Designing a minibinder against a TIGR04076 family protein

An isoleucine on a helix of the target, a TIGR04076 family protein from the TACK group, lay at the center of this binding site, where a strand and a helix of a 75-residue minibinder converged on it. All structures and effects on binding described here came from computational prediction, and none from laboratory measurement.

Target sequence: MATGYRVIVTAKEVIGRCPVYKPGSKMVIDRPVDGLVYINTKESDNICIHALSALMNLIVPFIHGVAAKDLGMSDKEDVGYARCPAPPPPYIPEESVIFELKREKREFPEY

Starting binder sequence: DRKINIYANPSNLLKYIYILIPILSQHTKDPEKILRIVIEFIKLYLSPERDRVKITLIVDKDGEIVSSKVEKIKQ

A model of the two together, with the target as the first chain:
């Protein structure tokens, strides 16, 4: 077992209609020690690559140790928030998601 | 087998290739399989409708892609 990090991206609020997420849906990103950052598809629900594209500039420094407060996502170290970049009405019908990003230490199996 | 659902809004194509290819590479080492999925994604993505594109992957117990479907879905 080796200690690494996990970022759990949870849809906290879904405003309007979103065909991808419902409240509680999650995407899981893992970084084993000495390993690459990857999207854990086994532990993730639906994956929106538009949302991930917007969030990766936050997820990558976060999973490497930068505090959520230093990324402007909250006043905390290990929990932050970000918004889906979907345009507001009237440009498209309301569909917006507020994501929680929670960082955890995690033991990963060694091969 | 399990299902992986990947959704893409209308946006910059390079962003989606940048995210999509690593996901596919986690689930197959066959470059022809990756290429076929990416080409089908690009064909639908470049259509004039602003509908989302959905990629559905079915992976086996070893995590290998055994089937895929690329389709437009209504907003």
């Amino acid at each position: 077992m080796a200690t690494g990090y996990r970022v759990i991206v949870t849809a906290k609020e879904v405003i309007g209609r979103c065909p991808v997420y419902k409240p509680g849906s999650k995407m899981v990103i893992d970084r084993p020690v000495d390993g690459l950052v990857y999207i854990n598809t086994k532990e993730s629900d639906n994956i929106c690559i538009h949302a991930l594209s917007a969030l990766m500039n936050l997820i990558v420094p976060f999973i490497h140790g930068v505090a959520a407060k230093d990324l402007g996502m909250s006043d905390k170290e290990d929990v932050g928030y970000a918004r889906c970049p979907a345009p507001p009405p009237p440009y498209i019908p309301e569909e917006s998601v507020i994501f929680e990003l929670k960082r955890e230490k995690r033991e990963f199996p060694e091969y | 087998d399990r299902k992986i659902n990947i959704y893409a809004n209308p946006s910059n194509l390079l962003k989606y290739i940048y995210i999509l290819i690593p996901i596919l590479s986690q689930h197959t080492k066959d470059p022809e399989k990756i290429l076929r999925i990416v080409i089908e994604f690009i064909k639908l993505y470049l259509s004039p409708e602003r509908d989302r594109v959905k990629i559905t992957l079915i992976v086996d117990k070893d995590g290998e892609i055994v089937s895929s479907k690329v389709e437009k879905i209504k907003q």

That isoleucine was Ile49. The binder's first strand ran alongside it, with Asn5 and Tyr7 forming backbone hydrogen bonds to target Ile47 and Ile49. The binder's first helix lay across target Ile39, Ile49, His50 and Ser53, while binder Arg52 reached from a loop to target Pro19 and Glu95. Each new design was made from the best one so far, called the working design, and compared with it.

With N5F+Q26F applied, predicted binding was reduced. Binder Asn5, in the first strand, had hydrogen-bonded to target Asn46, and Gln26, in the first helix, to the backbone of target Ile39. Phenylalanine side chains cannot make such bonds, but the variant could not be placed reliably, and neither substitution could be blamed separately. The starting binder remained the working design.

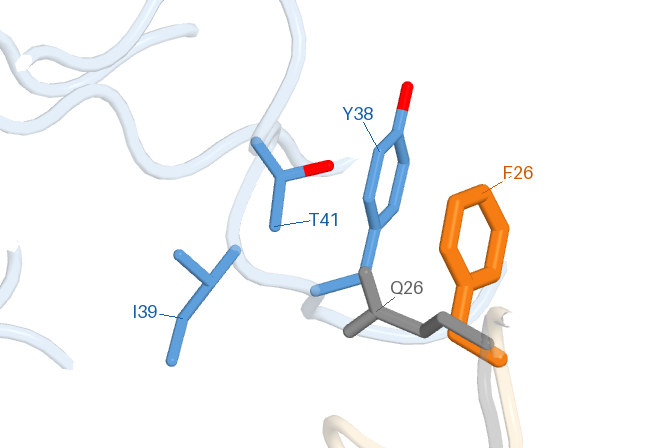
Q26F laid onto the earlier pose near target Tyr38, Ile39 and Thr41, with the old side chain gray, the new one orange and target residues blue. These views use one predicted model apiece and draw its polar contacts as dashes; a bond that most other predictions lack is treated as absent in the text.

When I4E was engineered into the binder, the model made it a looser partner, and it was set aside. Ile4, in the first strand, had rested against target Thr41. No trustworthy pose emerged with glutamate, perhaps because a charge is costly to bury where a nonpolar side chain had fitted.

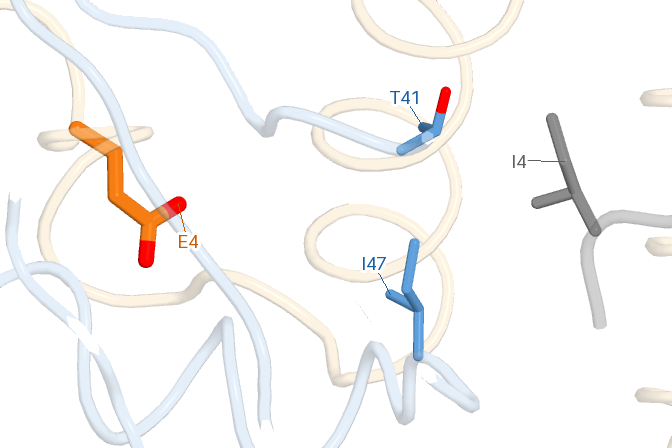
I4E laid onto the earlier pose beside target Thr41 and Ile47.

Once P22F was made, the predicted interaction was greatly strengthened. Pro22, in the first helix, had made no consistent contact, whereas Phe22 lay against target Ile39. Binder Tyr18 also gained contact and a hydrogen bond with target Ser53, and binder Asn9 now bonded to target His50 through its backbone. The ring probably helped by covering a hydrophobic side chain, and removing proline may also have steadied the helix. This became the working design.

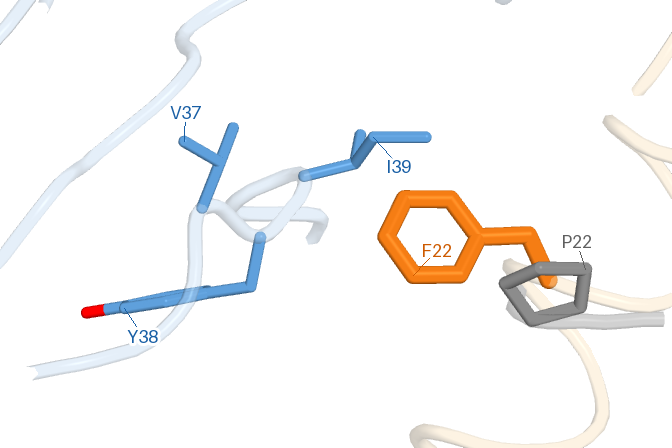
P22F with target Val37, Tyr38 and Ile39.

Introduced into the binder, Y16K+Y18Q gave a computed affinity that was severely compromised. In the first helix, Tyr16 had covered target Ile49, His50 and Ser53. Lys16 kept Ile49 and His50 and hydrogen-bonded to the latter, but left Ser53, and Gln18 lost the hold that Tyr18 had on that serine. Trading rings for flexible polar chains plausibly suited this patch poorly, although their shares could not be separated here. Neither substitution was kept.

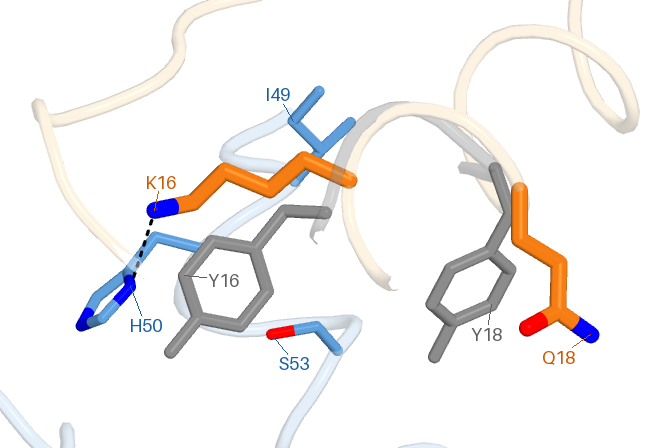
Y16K+Y18Q with target Ile49, His50 and Ser53.

With K3E+N9R applied, modelled binding was enhanced. Position 3, in the first strand, had no steady contact before or after. In the loop following that strand, Arg9 retained the contacts of Asn9 with target His50, reached target Ala86 and formed a salt bridge with target Glu95. Binder Ile19 also gained target Leu52 and Met56. A long cationic chain near an acidic residue offered a reasonable explanation, but N9R was never tested alone. Both substitutions entered the working design.

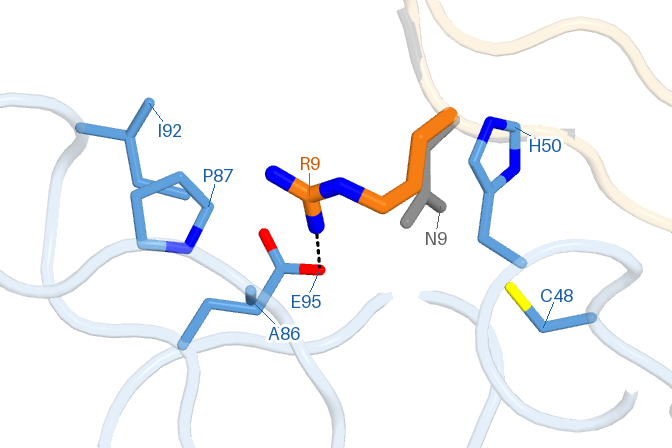
N9R with target Cys48, His50, Ala86, Pro87, Ile92 and Glu95.

When Y7A was engineered in, the target was predicted to find the binder a far looser partner, so tyrosine stayed. Tyr7 had lain over target Val20 and Asn46 while its backbone paired with target Ile47 and Ile49. The alanine variant had no dependable pose. Since alanine can make the same backbone bonds, the ring was probably needed to support the pairing.

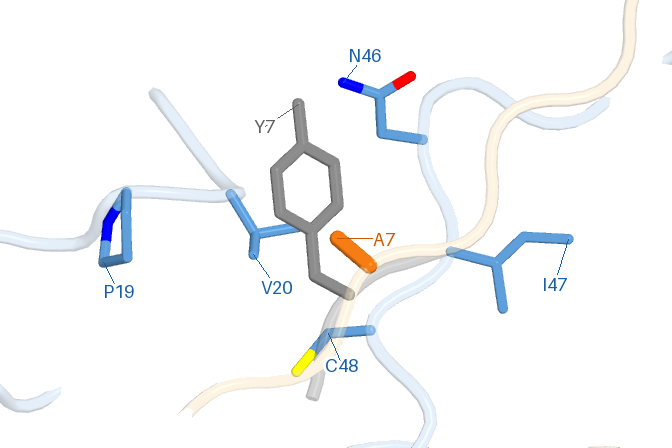
Y7A with target Pro19, Val20, Asn46, Ile47 and Cys48.

Once L20F was made, the computed interaction was essentially preserved. Leu20, in the first helix, had only grazed target Ile49, and Phe20 made no lasting contact, so the added bulk apparently offered the target little. The working design kept leucine.

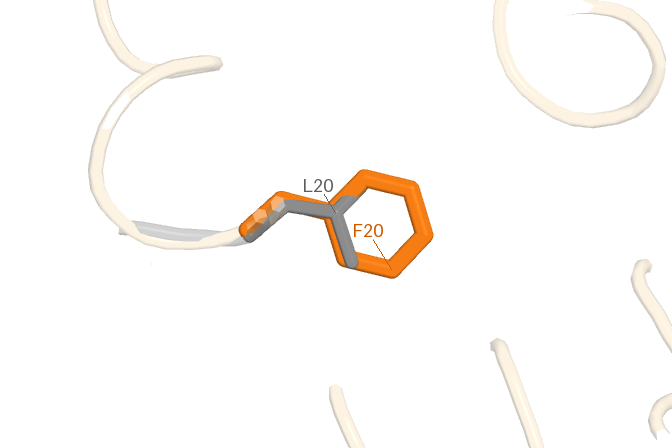
L20F, with no target residue close enough to be drawn.

Introduced together, I19Y+R52L gave a lower predicted affinity and were dropped. Binder Tyr19 met the same target residues as Ile19 had in that helix position: Ile49, Leu52, Ser53 and Met56. Neighboring Tyr18, however, lost target Ser53. Leucine at binder position 52 still touched target Pro19 and Val20 but gave up the salt bridge to Glu95. Crowding at position 19 or the shorter side chain at 52 could have been responsible.

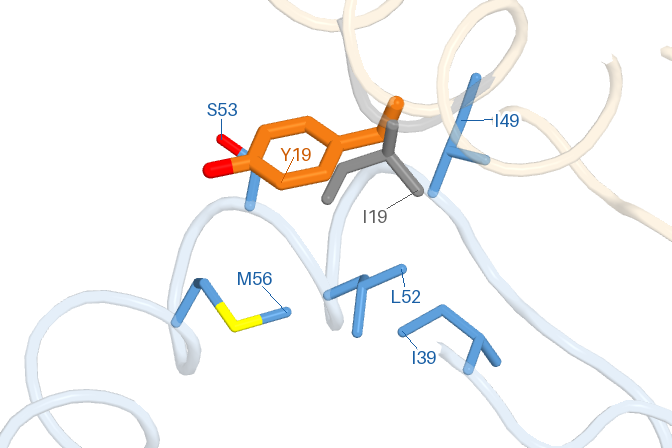
I19Y with target Ile39, Ile49, Leu52, Ser53 and Met56.

With F22H applied, binding was predicted to be reduced. Binder His22 stayed against target Ile39 and even added a hydrogen bond to the backbone of target Val37. The smaller, more polar ring presumably made a poorer cover for isoleucine, a cost the new bond did not repay. Phe22 was retained.

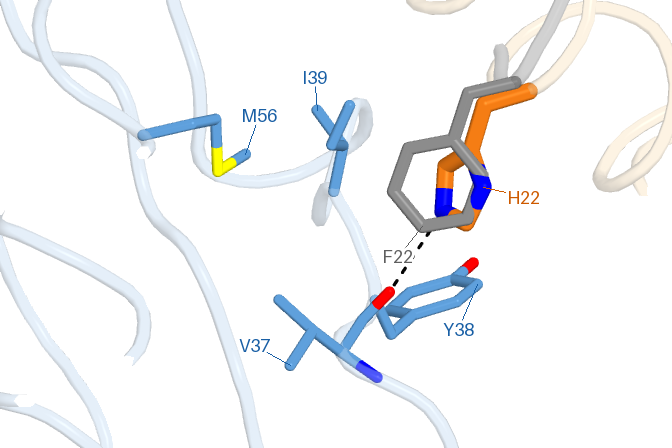
F22H with target Val37, Tyr38, Ile39 and Met56.

When I17T was engineered into the binder, it was modelled as a nearly unchanged partner. Both isoleucine and threonine at this helix position merely brushed target Ile49, which suggested that the interface depended little on it. The substitution was not carried forward.

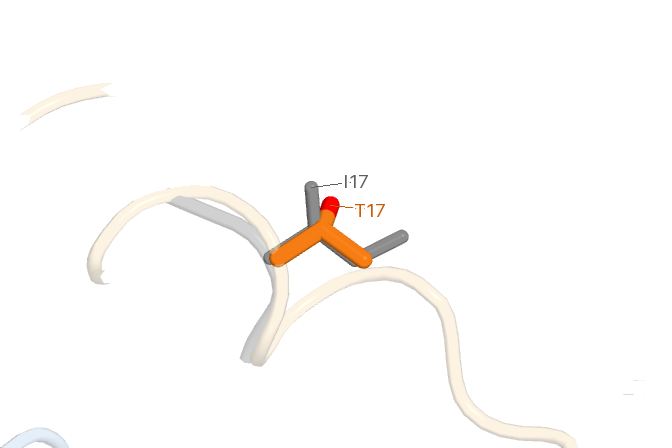
I17T, with no target residue near enough to be shown.

Once R9E+R52A was made, the predicted interaction was badly undermined. Both binder arginines had formed salt bridges with target Glu95. Glu9 kept target His50 and touched Pro19 but lost Ala86, while Ala52 kept Pro19 and lost Val20. The pair removed the bridges, reduced nonpolar coverage and brought a like charge toward Glu95, any of which could have mattered. The working design was left as it was.

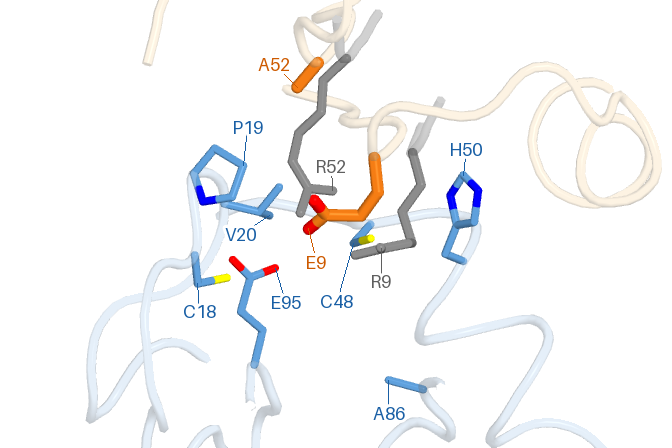
R9E+R52A with target Cys18, Pro19, Val20, Cys48, His50, Ala86 and Glu95.

Introduced alone, Y16K gave a computed affinity that was sharply compromised, and it was discarded. As before, binder Lys16 touched target Ile49 and hydrogen-bonded to His50 while leaving Ser53. Binder Tyr18 also lost Ser53, and Arg9 its backbone bond to His50. This substitution was therefore enough for a large predicted loss without Y18Q, probably because it put a charge against the hydrophobic Ile49.

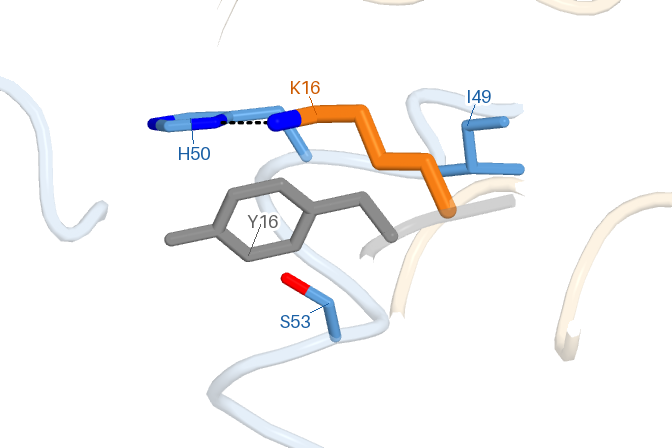
Y16K with target Ile49, His50 and Ser53.

With I4V applied, predicted binding was roughly maintained. Binder Val4 rested on target Thr41 just as Ile4 had. Valine is also nonpolar, beta-branched and well suited to a strand, which may explain why it was tolerated where glutamate was not. The working design kept Ile4.

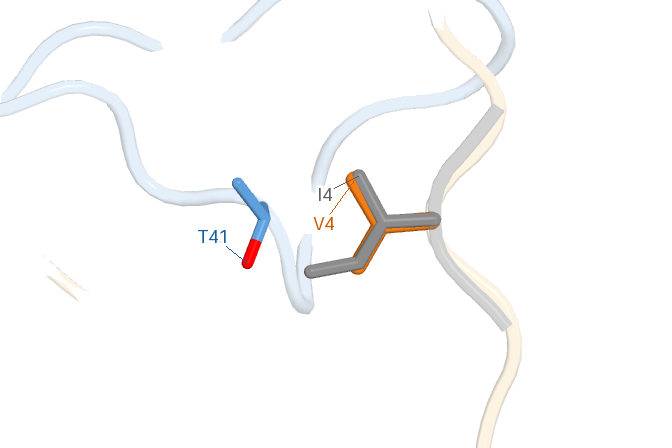
I4V beside target Thr41.

When A8L was engineered in, the binder became a looser partner in the prediction. Ala8, in the first strand, had touched target Ile49, and so did Leu8. Yet in the binder helix, Tyr18 lost packing with target Ser53, Ile19 with Met56 and Ile23 with Ile39. The larger side chain may have nudged the helix away, and alanine was retained.

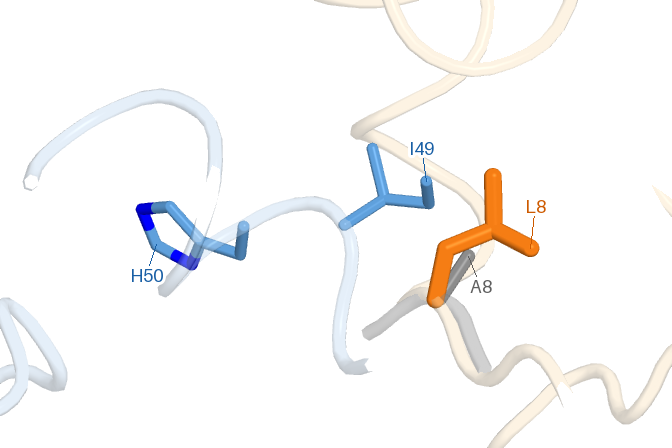
A8L with target Ile49 and His50.

Once R52W was made, the modelled interaction was strengthened. Binder Trp52 gave up the salt bridge to target Glu95, kept Pro19 and Val20, and additionally reached Cys48. A broad ring on this nonpolar patch was apparently worth more than the charge pair, perhaps because binder Arg9 still served Glu95. This became the working design.

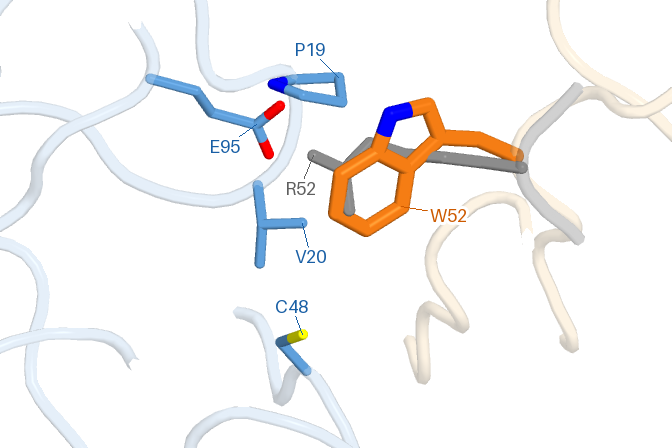
R52W with target Pro19, Val20, Cys48 and Glu95.

Introduced into that design, W52L gave a weaker predicted affinity. Binder Leu52 reached only target Pro19, losing Val20 and Cys48, and binder Arg9 slipped off target Ala86. Hydrophobicity alone seemed insufficient without the size to span the patch, so tryptophan stayed.

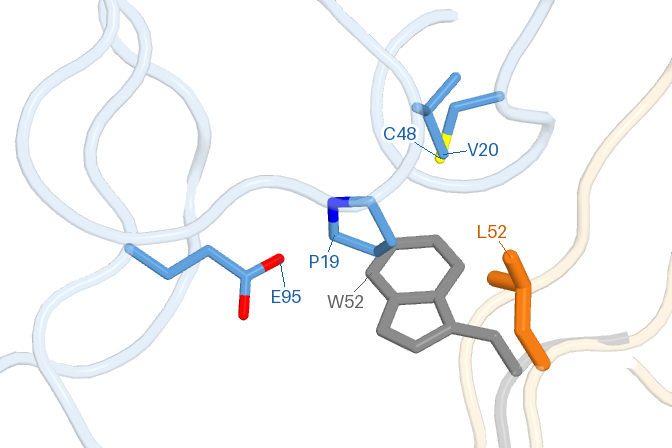
W52L with target Pro19, Val20, Cys48 and Glu95.

With Y16M+G63D applied, binding was predicted to be enhanced. Binder Met16 lay on target Ile49 and His50 but no longer on Ser53, while loop position 63 made no steady contact as either residue. Binder Ile6 gained target Ile49, Lys15 gained Ser53, and Arg2 bonded to the backbone of Thr41. Tyr18 lost Ser53 and Arg9 its backbone bond to His50, just as with Y16K, so those losses alone hardly explained the result for lysine. An uncharged, pliable chain plausibly suited Ile49, though a contribution from G63D could not be excluded. Both substitutions were kept.

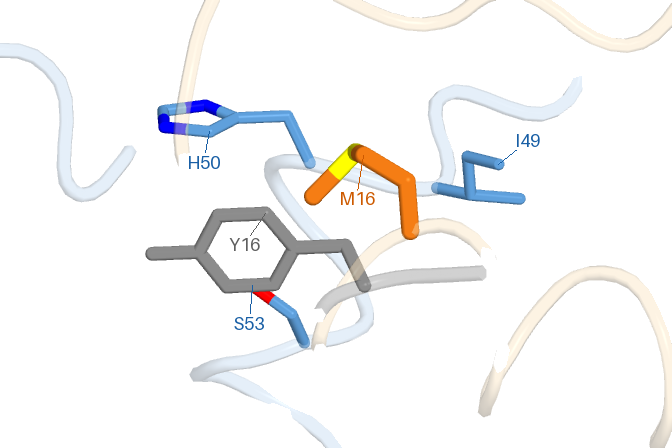
Y16M with target Ile49, His50 and Ser53.

This last design was the best overall. It carried K3E+N9R+Y16M+P22F+R52W+G63D, had a confidently modelled interface and was predicted to bind far better than the starting binder.

Final binder sequence: DREINIYARPSNLLKMIYILIFILSQHTKDPEKILRIVIEFIKLYLSPERDWVKITLIVDKDDEIVSSKVEKIKQ

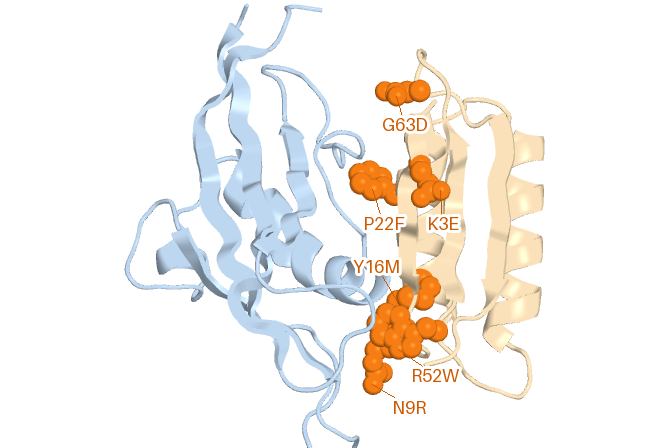
The final complex, with the target pale blue, the binder pale orange and the side chains that differ from the start as orange spheres.

Taken together, the predictions favored a binder strand paired with the backbone of target Ile47 and Ile49, carrying tyrosine at position 7 over target Val20 and Asn46, a branched nonpolar residue at 4 against Thr41, and a small one at 8. In the binder helix, they favored phenylalanine at 22 on target Ile39 and an uncharged, largely hydrophobic residue at 16 on Ile49 and His50, with Ile19 retained beside it. In the binder loops, they favored tryptophan at 52 across target Pro19, Val20 and Cys48 and, less certainly, arginine at 9 near Glu95. Binder positions 17 and 20 tolerated the substitutions tried.

The predictions argued against glutamate at binder position 4, lysine at 16, extra bulk at 8, and shrinking the rings at 7, 22 or 52. At positions 16 and 22, a new hydrogen bond did not make up for putting a more polar side chain against the target's hydrophobic surface.